Mutational analysis of a minibinder against a Shouchella clausii transglycosylase

The target was a transglycosylase from Shouchella clausii, or possibly one domain of it, and the binder was a helical protein of 66 residues.

Target sequence: MDKKTEVKCDQCDEMFEMKILTRNRGRDIKEAYFDCPHCNHTYISYRTNGKARSLQKKIQELIKQAKWTKDPLAFEKIQEEITAKREQLQKIMESLME

Starting binder: SEEERTLEKFRQIVEYYLKELSGAEALAAIYGAYAMFYEYAKDNGYDELAEKLEEVYNEAAEELSQ

In silico complex, binder last:
């Protein structure tokens, strides 16, 4: 689906179409961003590092495990672990944005 | 359900960013959250959740384009 999202640049007040791009920043950081074409200000949407990406995989594995867990106490423990790891992931991603 | 709780959490995040930020800064933050929630939904086969997340995102993006 071709999405056309126009927004106001907070630096120059010109309207522009957001075009999300990705780039590597160093060895471990992946960054999603877009630029204002009028003033060249860069807006960073999110960053991940290896730890964040590893947590995403662990969460996926726990969700899969929960689908096969019939014991209510074990299921609740898995759900608590998922919640804790999603909170940890959020904190890492926030720290990457400084 | 987990899908319903996840969608409501995303709605709350979007509402927060729309209230606290504006313009491209708000869109950047909202897209960042959207990308993470959408990947979670797709990785787990929650296709209906993914569609609803996209609807919420598109509504927010349209609001910011006004």
């Amino acid at each position: 689906m071709d999405k056309k999202t126009e927004v106001k640049c907070d630096q120059c007040d010109e309207m522009f179409e957001m075009k999300i791009l990705t780039r590597n920043r160093g060895r471990d950081i992946k960054e999603a961003y877009f630029d204002c074409p009028h003033c060249n200000h860069t807006y960073i949407s999110y960053r991940t590092n290896g730890k964040a990406r590893s947590l995403q995989k662990k969460i996926q594995e726990l969700i899969k495990q929960a689908k096969w867990t019939k014991d209510p106490l074990a299921f609740e423990k898995i759900q608590e672990e998922i919640t804790a790891k999603r909170e940890q992931l959020q904190k890492i991603m926030e720290s990457l944005m400084e | 359900s987990e899908e319903e709780r996840t969608l409501e959490k995303f709605r709350q995040i979007v509402e927060y960013y729309l209230k606290e930020l504006s313009g491209a800064e708000a869109l950047a933050a909202i897209y960042g959250a959207y990308a993470m929630f959408y990947e979670y939904a797709k990785d787990n086969g929650y296709d209906e959740l993914a569609e609803k997340l996209e609807e919420v995102y598109n509504e927010a993006a349209e609001e910011l384009s006004q």

The site on the target had two regions. Strands and adjoining loops presented the hydrophobic side chains of V7, F16, M18, I20, F34, Y43 and Y46, with hydrogen-bonding groups at K8 and S45 and a negative charge at D10. Helices presented a more mixed surface that included Q56, Q60, I63, Q79, I82, R86 and M93.

The starting binder laid helix 2 across both regions, with A24 to A35 toward the strands and M36 to N44 toward the helices. All structures were computed, and every outcome reflects a prediction about the interface rather than a measured affinity. Each mutant was made from the running best, initially the starting design, and compared with it.

1. A28N+Y31I+M36Y+Y46D made predicted binding far weaker and was discarded. Binder A28 had rested on target F34, Y31 on target M18 and I20, and M36 on target M93, while the binder's own Y46 only grazed target I63. The mutant could not be placed reliably on the target, so the loss could not be traced to any one change.

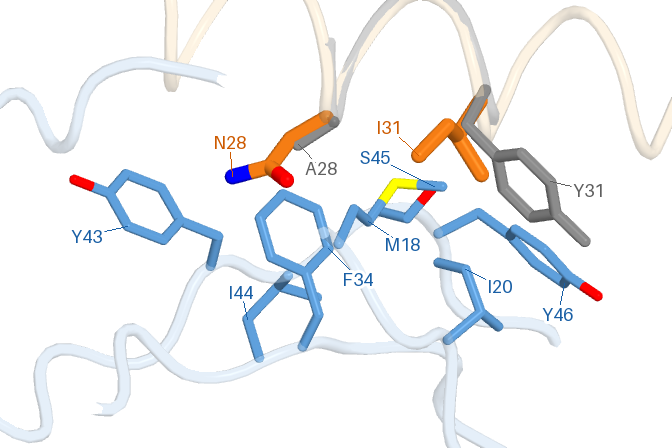
A28N and Y31I are overlaid on the earlier pose near target M18, I20, F34 and S45, with old side chains gray, new ones orange and target residues blue. These views use one predicted model apiece and draw its polar contacts as dashes; a bond that most other predictions lack is treated as absent in the text.

2. With G32A+A35V, predicted binding was weaker. Binder G32 had made a backbone hydrogen bond to target S45, and A35 had lain against target Y46. The pose changed, leaving A32 on target Y46 and V35 on target Q90 and M93. This face of helix 2 probably sat too close to the target to take extra carbon atoms without moving.

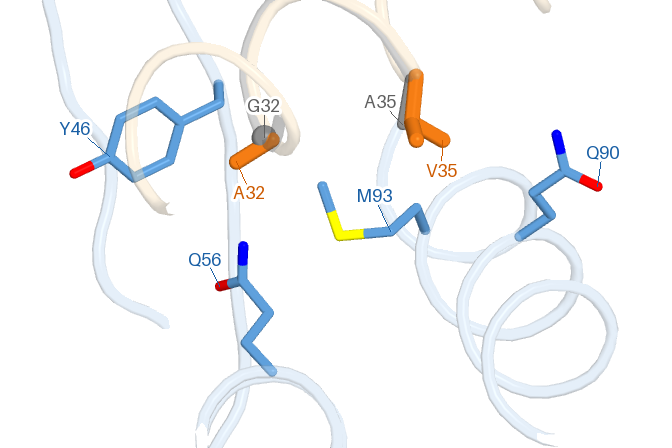
G32A and A35V are shown near target Y46, Q90 and M93, with the old binder laid onto the new pose.

3. Predicted binding was much weaker for T6W+Y31L+D43Q+L64N. Binder L31 and Q43 kept their predecessors' partners, N64 remained peripheral, and W6 leaned on target R86. However, binder E2 lost its salt bridge to that arginine, and binder A24 lost contact with target F16. The large indole may have disturbed the surroundings of R86, although its effect was not isolated.

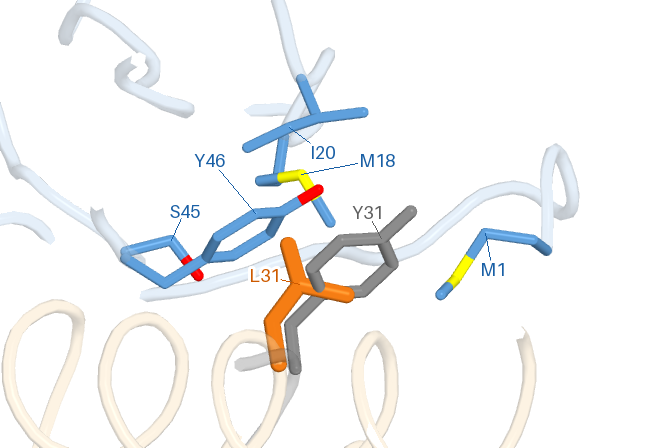
Y31L is shown beside target M18, I20, S45 and Y46.

4. The pair Y31R+Y57F gave weaker predicted binding. The partners were unchanged: binder residue 31 lay on target M18 and I20, and residue 57 brushed M18. A plausible cause was that a charged arginine suited this hydrophobic patch less well than an aromatic ring.

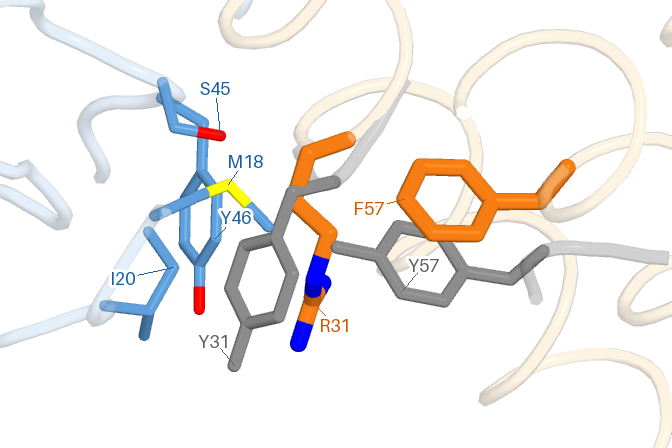
Y31R and Y57F are shown with target M18, I20, S45 and Y46.

5. E25R+E39K+Y40F+N58H gave stronger predicted binding and became the running best. Binder E25 had held a negative charge near target D10, whereas R25 formed a salt bridge with it and kept the backbone hydrogen bond. K39 packed against target Q56 where E39 had made a hydrogen bond, F40 kept target R86 but left I63, and H58 settled against target K3. Elsewhere, binder E2 lost its salt bridge to target R86, and A24 its backbone hydrogen bond to target D10. Relief of charge repulsion was a reasonable explanation, but the gain belonged to the four mutations together.

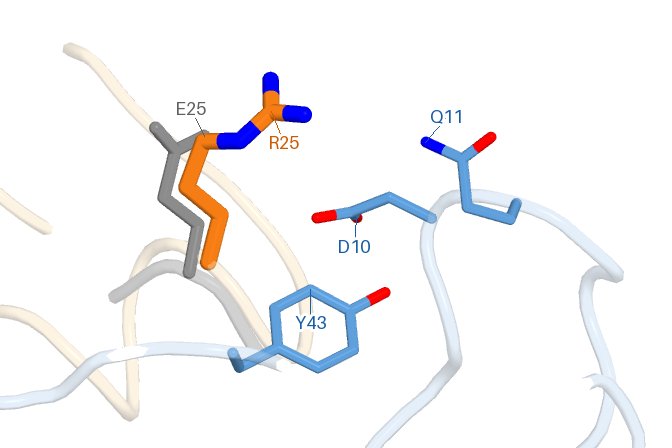
E25R is shown near target D10, Q11 and Y43.

6. Y31F+F40A+D43S+E54L weakened predicted binding relative to the new running best. Binder F31 covered target M18 and I20, S43 still met target Q60, and residue 54 had no stable partner before or after. The clearest loss was at binder position 40, where alanine no longer reached target R86, suggesting that the ring had supplied useful packing.

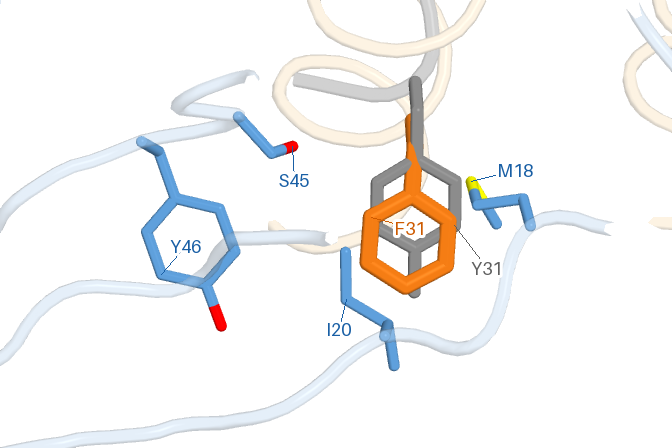
Y31F is shown with target M18, I20, S45 and Y46.

7. E54L+H58N left predicted binding essentially unchanged and was not kept. Binder H58 had contacted target K3, while both new side chains merely skimmed target M1. Since this mutant reversed N58H without evident cost, the histidine had probably contributed little to mutant 5.

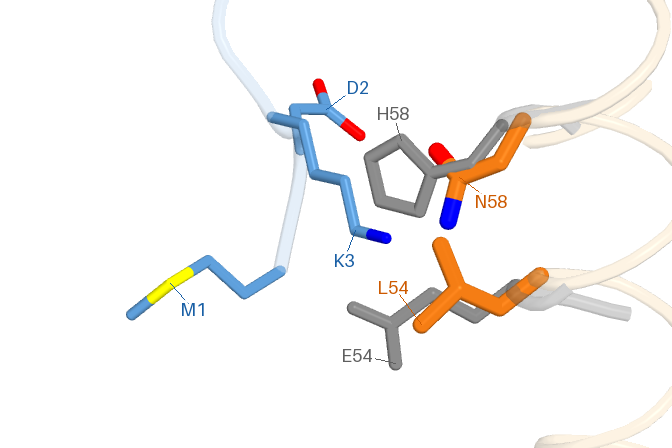
H58N and E54L are shown near target M1, D2 and K3.

8. Predicted binding became far weaker with L27F+D43N+N44W+S65I. Binder F27 still lay on target T5, V7 and M18, and W44 reached beyond target I63 to Q79 and I82. The other two positions kept their partners. Yet binder A24, A35 and K39 lost their packing on target F16, Y46 and Q56, respectively. Bulk near both ends of helix 2 may have unseated it.

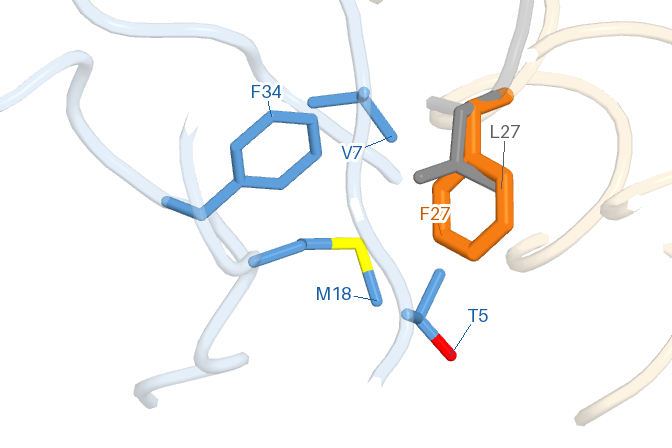
L27F is shown among target T5, V7, M18 and F34.

9. S22Y+A24Y+H58F+S65R led to much weaker predicted binding, and no dependable pose emerged. Binder A24 had nestled against target F16, F34 and Y43, its backbone hydrogen-bonded to that of target K8. Binder S22 and S65 had been marginal, and H58 had touched target K3. Crowding by tyrosine in the space of a methyl group was a likely but unproven cause.

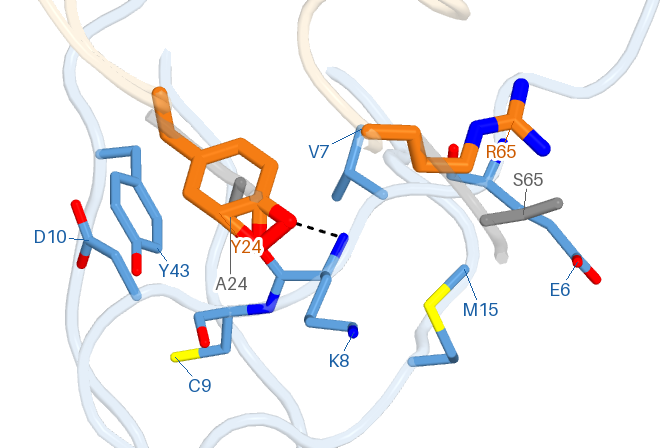
A24Y and S65R are shown near target E6, K8, D10, M15 and Y43.

10. For A24S+A28Q, predicted binding was weaker. Binder S24 added hydrogen bonds to target Y43 and the backbones of K8 and D10, but gave up target F34. Q28 extended to target Y43 and I44, bonding to the latter's backbone, while binder G32 lost its bond to target S45. The new hydrogen bonds may not have repaid the cost of stripping water from polar groups and fitting them into a tight hydrophobic space.

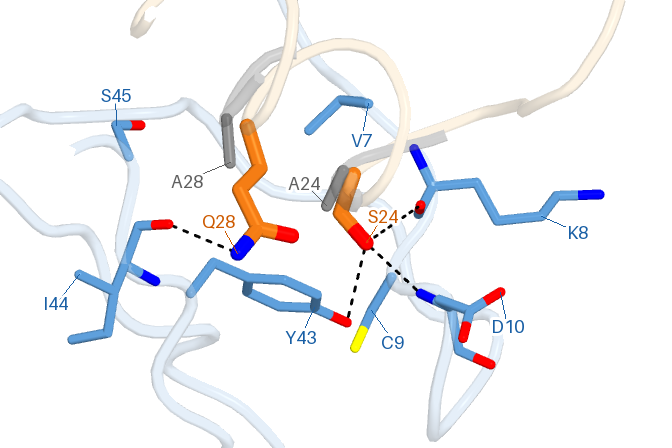
A24S and A28Q are shown with target K8, D10, Y43, I44 and S45.

11. R25E+A28R+Y31W+D43Y produced weaker predicted binding. Binder E25 again faced the like charge of target D10, while binder residue 43 stayed on target Q60. The larger R28 and W31 both spread onto target S45, but binder G32 lost its hydrogen bond there and K39 left target Q56. As in mutant 10, a longer residue 28 accompanied the loss at G32, consistent with the helix being propped away.

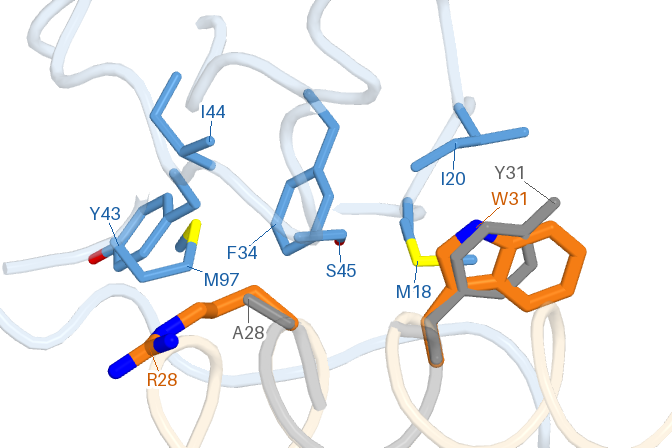
A28R and Y31W are shown near target M18, I20, F34, Y43 and S45.

12. Predicted binding was about the same with R25K+Y31F, so the running best stood. Binder F31 lay on target M18 and I20, suggesting that the tyrosine hydroxyl was dispensable. K25 kept the backbone hydrogen bond to target D10 and touched target Y43, but made no salt bridge. Avoiding a negative charge here may therefore have mattered more than forming an ion pair.

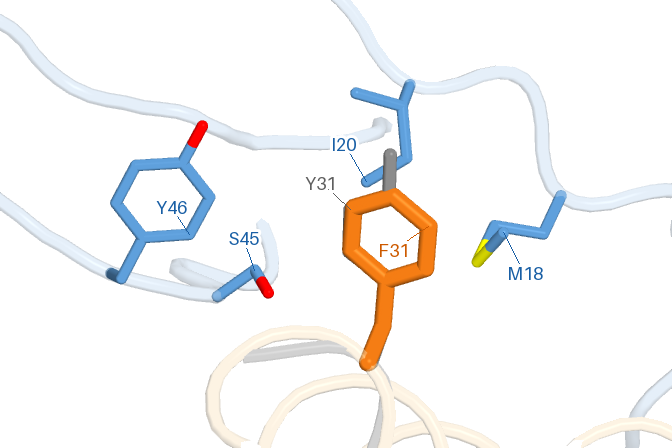
Y31F is shown next to target M18, I20, S45 and Y46.

13. E2T+S22G+A24P+F40Q made predicted binding weaker. Proline has no amide hydrogen to donate, and binder P24 lost the backbone bond to target K8, along with packing on target F16 and F34. Binder R25 lost its backbone bond to target D10, and A35 and M36 left target Y46. New contacts, including hydrogen bonds from T2 to target Q79 and from Q40 to target R86, apparently did not compensate.

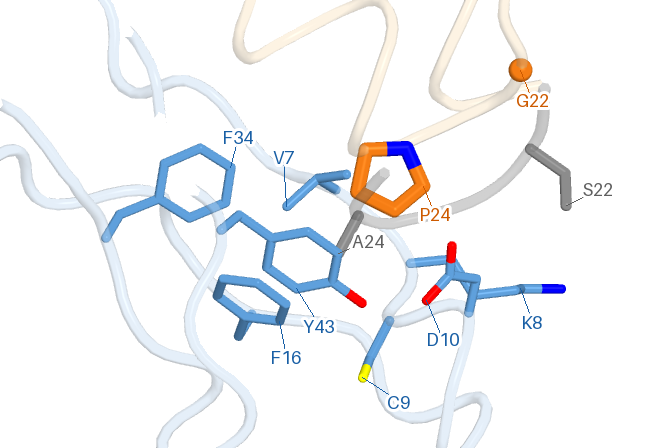
A24P and S22G are shown with target K8, D10, F16, F34 and Y43.

14. M36I+D43I+H58K+L64Y was predicted to bind far more weakly. Binder I36 retained target Y46 and M93, I43 retained target Q60, residue 58 moved from target K3 to M1, and Y64 made only glancing contacts. Binder E2 and T6 even gained polar interactions with target R86. The contacts did not explain so large a decline.

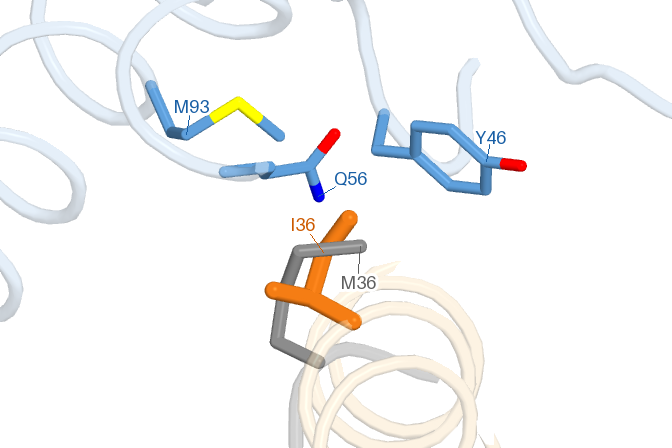
M36I is shown near target Y46, Q56 and M93.

15. With Y31D+G32N+A35W+M36V, predicted binding was far weaker. Binder D31 and N32 hydrogen-bonded to target S45, and W35 to target Y46. In exchange, residue 31 left target I20, V36 scarcely reached target M93, and binder A28 lost its backbone bond to target S45. Polar contacts seemed a poor substitute for hydrophobic packing and a closely seated helix.

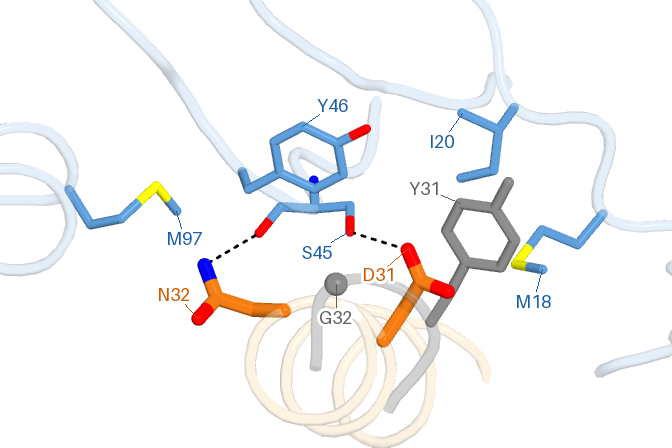
Y31D and G32N are shown beside target M18, I20, S45 and Y46.

16. A28Y+Y31K+F40A+N44D greatly weakened predicted binding. The original binder residues had rested on target F34, I20, R86 and I63, respectively, but the mutant's placement was too uncertain to assign new contacts. Crowding at position 28 and poorer packing at the other three could each have contributed.

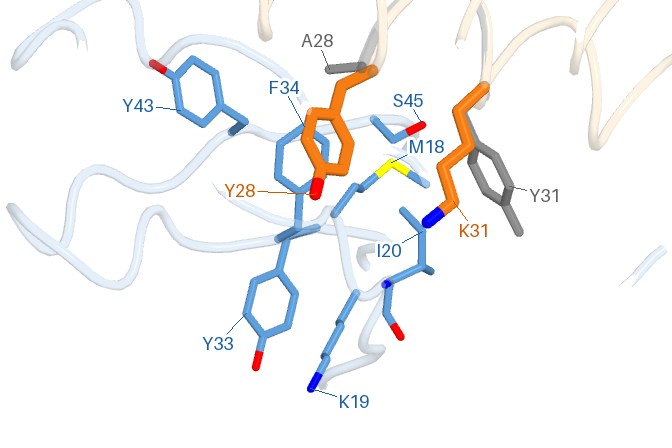
A28Y and Y31K are overlaid on the earlier pose near target M18, I20, F34 and Y43.

17. Much weaker predicted binding followed E2D+L27P+D43L+E54Y, again without a reliable pose. Binder L27 had covered target T5, V7 and M18, and D43 had met target Q60, whereas the other two had little or no contact. Proline might have both reduced the packing and distorted helix 2.

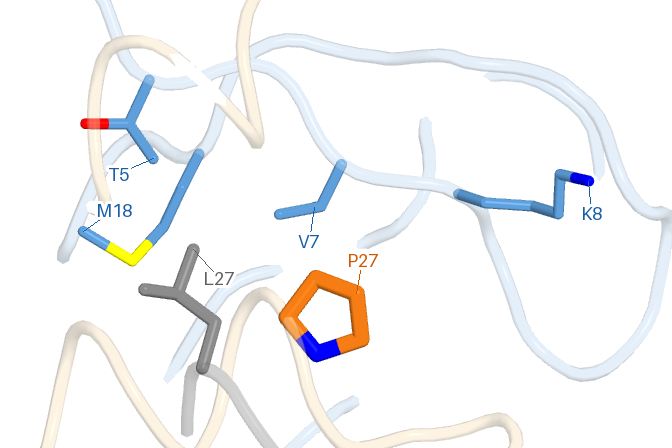
L27P is overlaid on the earlier pose near target T5, V7, K8 and M18.

18. A24Y+Y31V+M36L+F40E gave far weaker predicted binding, and the complex could not be modelled with confidence. It shared A24Y with mutant 9, supporting the idea that target F16, F34 and Y43 left little room. However, it also removed the binder rings that had contacted target I20 and R86.

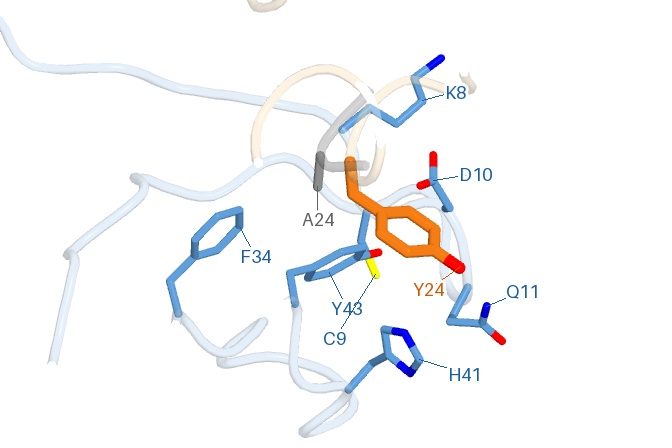
A24Y is overlaid on the earlier pose near target K8, D10, F34 and Y43.

19. Predicted binding was stronger with E2R+F37H, which became the running best. Binder E2 had only grazed target R86. R2 hydrogen-bonded to both the side chain and backbone of target Q79 and packed against target I82, despite the like charge of R86 nearby. Binder F40 also gained contact with target I63. Binder residue 37 had no persistent partner in either form, so the arginine was the likelier contributor, although an indirect effect of H37 could not be excluded.

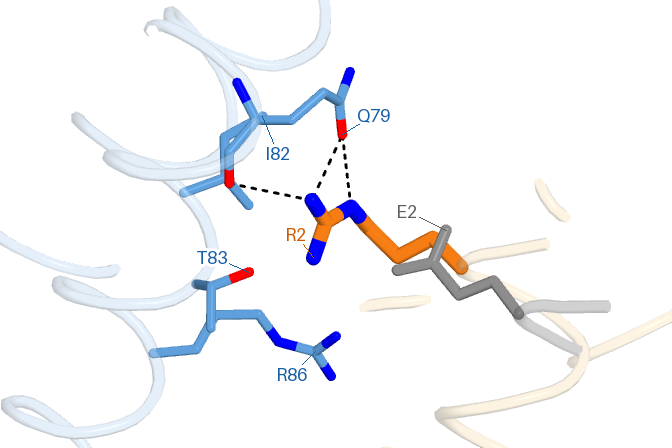
E2R is shown with target Q79, I82, T83 and R86.

The best design overall was mutant 19, which carried E2R+E25R+F37H+E39K+Y40F+N58H. Its predicted binding was far stronger than that of the starting design, and its interface was modelled with confidence.

Final binder: SREERTLEKFRQIVEYYLKELSGARALAAIYGAYAMHYKFAKDNGYDELAEKLEEVYHEAAEELSQ

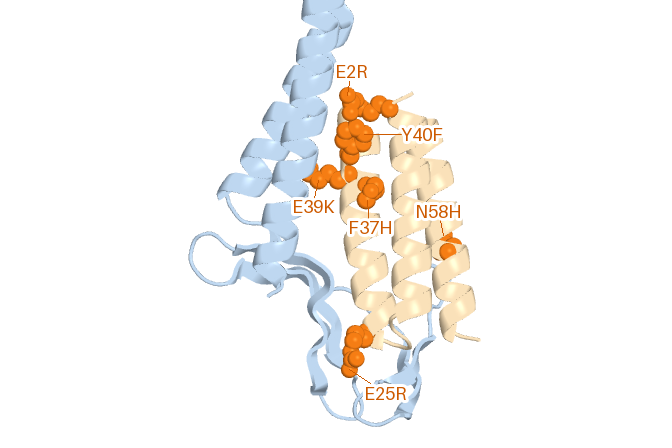
The final complex is shown with the target pale blue, the binder pale orange and side chains that differ from the start as orange spheres.

Against the target's strands, the predictions favored a closely seated helix with small residues at binder positions 24, 28, 32 and 35. A24 fitted against target F16, F34 and Y43 while bonding to the backbone of K8. A28 and G32 made backbone hydrogen bonds to target S45, and A35 lay on target Y46. Larger hydrophobic residues flanked this row: leucine at 27 for target T5, V7 and M18, tyrosine or phenylalanine at 31 for target M18 and I20, and methionine at 36 for target Y46 and M93. Near target D10, the favored designs had arginine or lysine at binder position 25.

Against the target's helices, the predictions favored a ring at binder position 40, where phenylalanine finally contacted target I59, I63 and R86, and an arginine at position 2 reaching target Q79 and I82. Binder T6 and K9 added hydrogen bonds to target R86 and Q90, while K39, D43 and N44 lined target Q56, Q60 and I63.

The predictions disfavored designs with bulkier or more polar residues in the small-residue row, proline at binder position 24 or 27, an acid at 25, or no aromatic ring at 31 or 40. Because mutations were always combined, these preferences remained inferences. The recurring pattern was that extra contacts did not improve predicted binding when they came at the expense of the close fit of helix 2.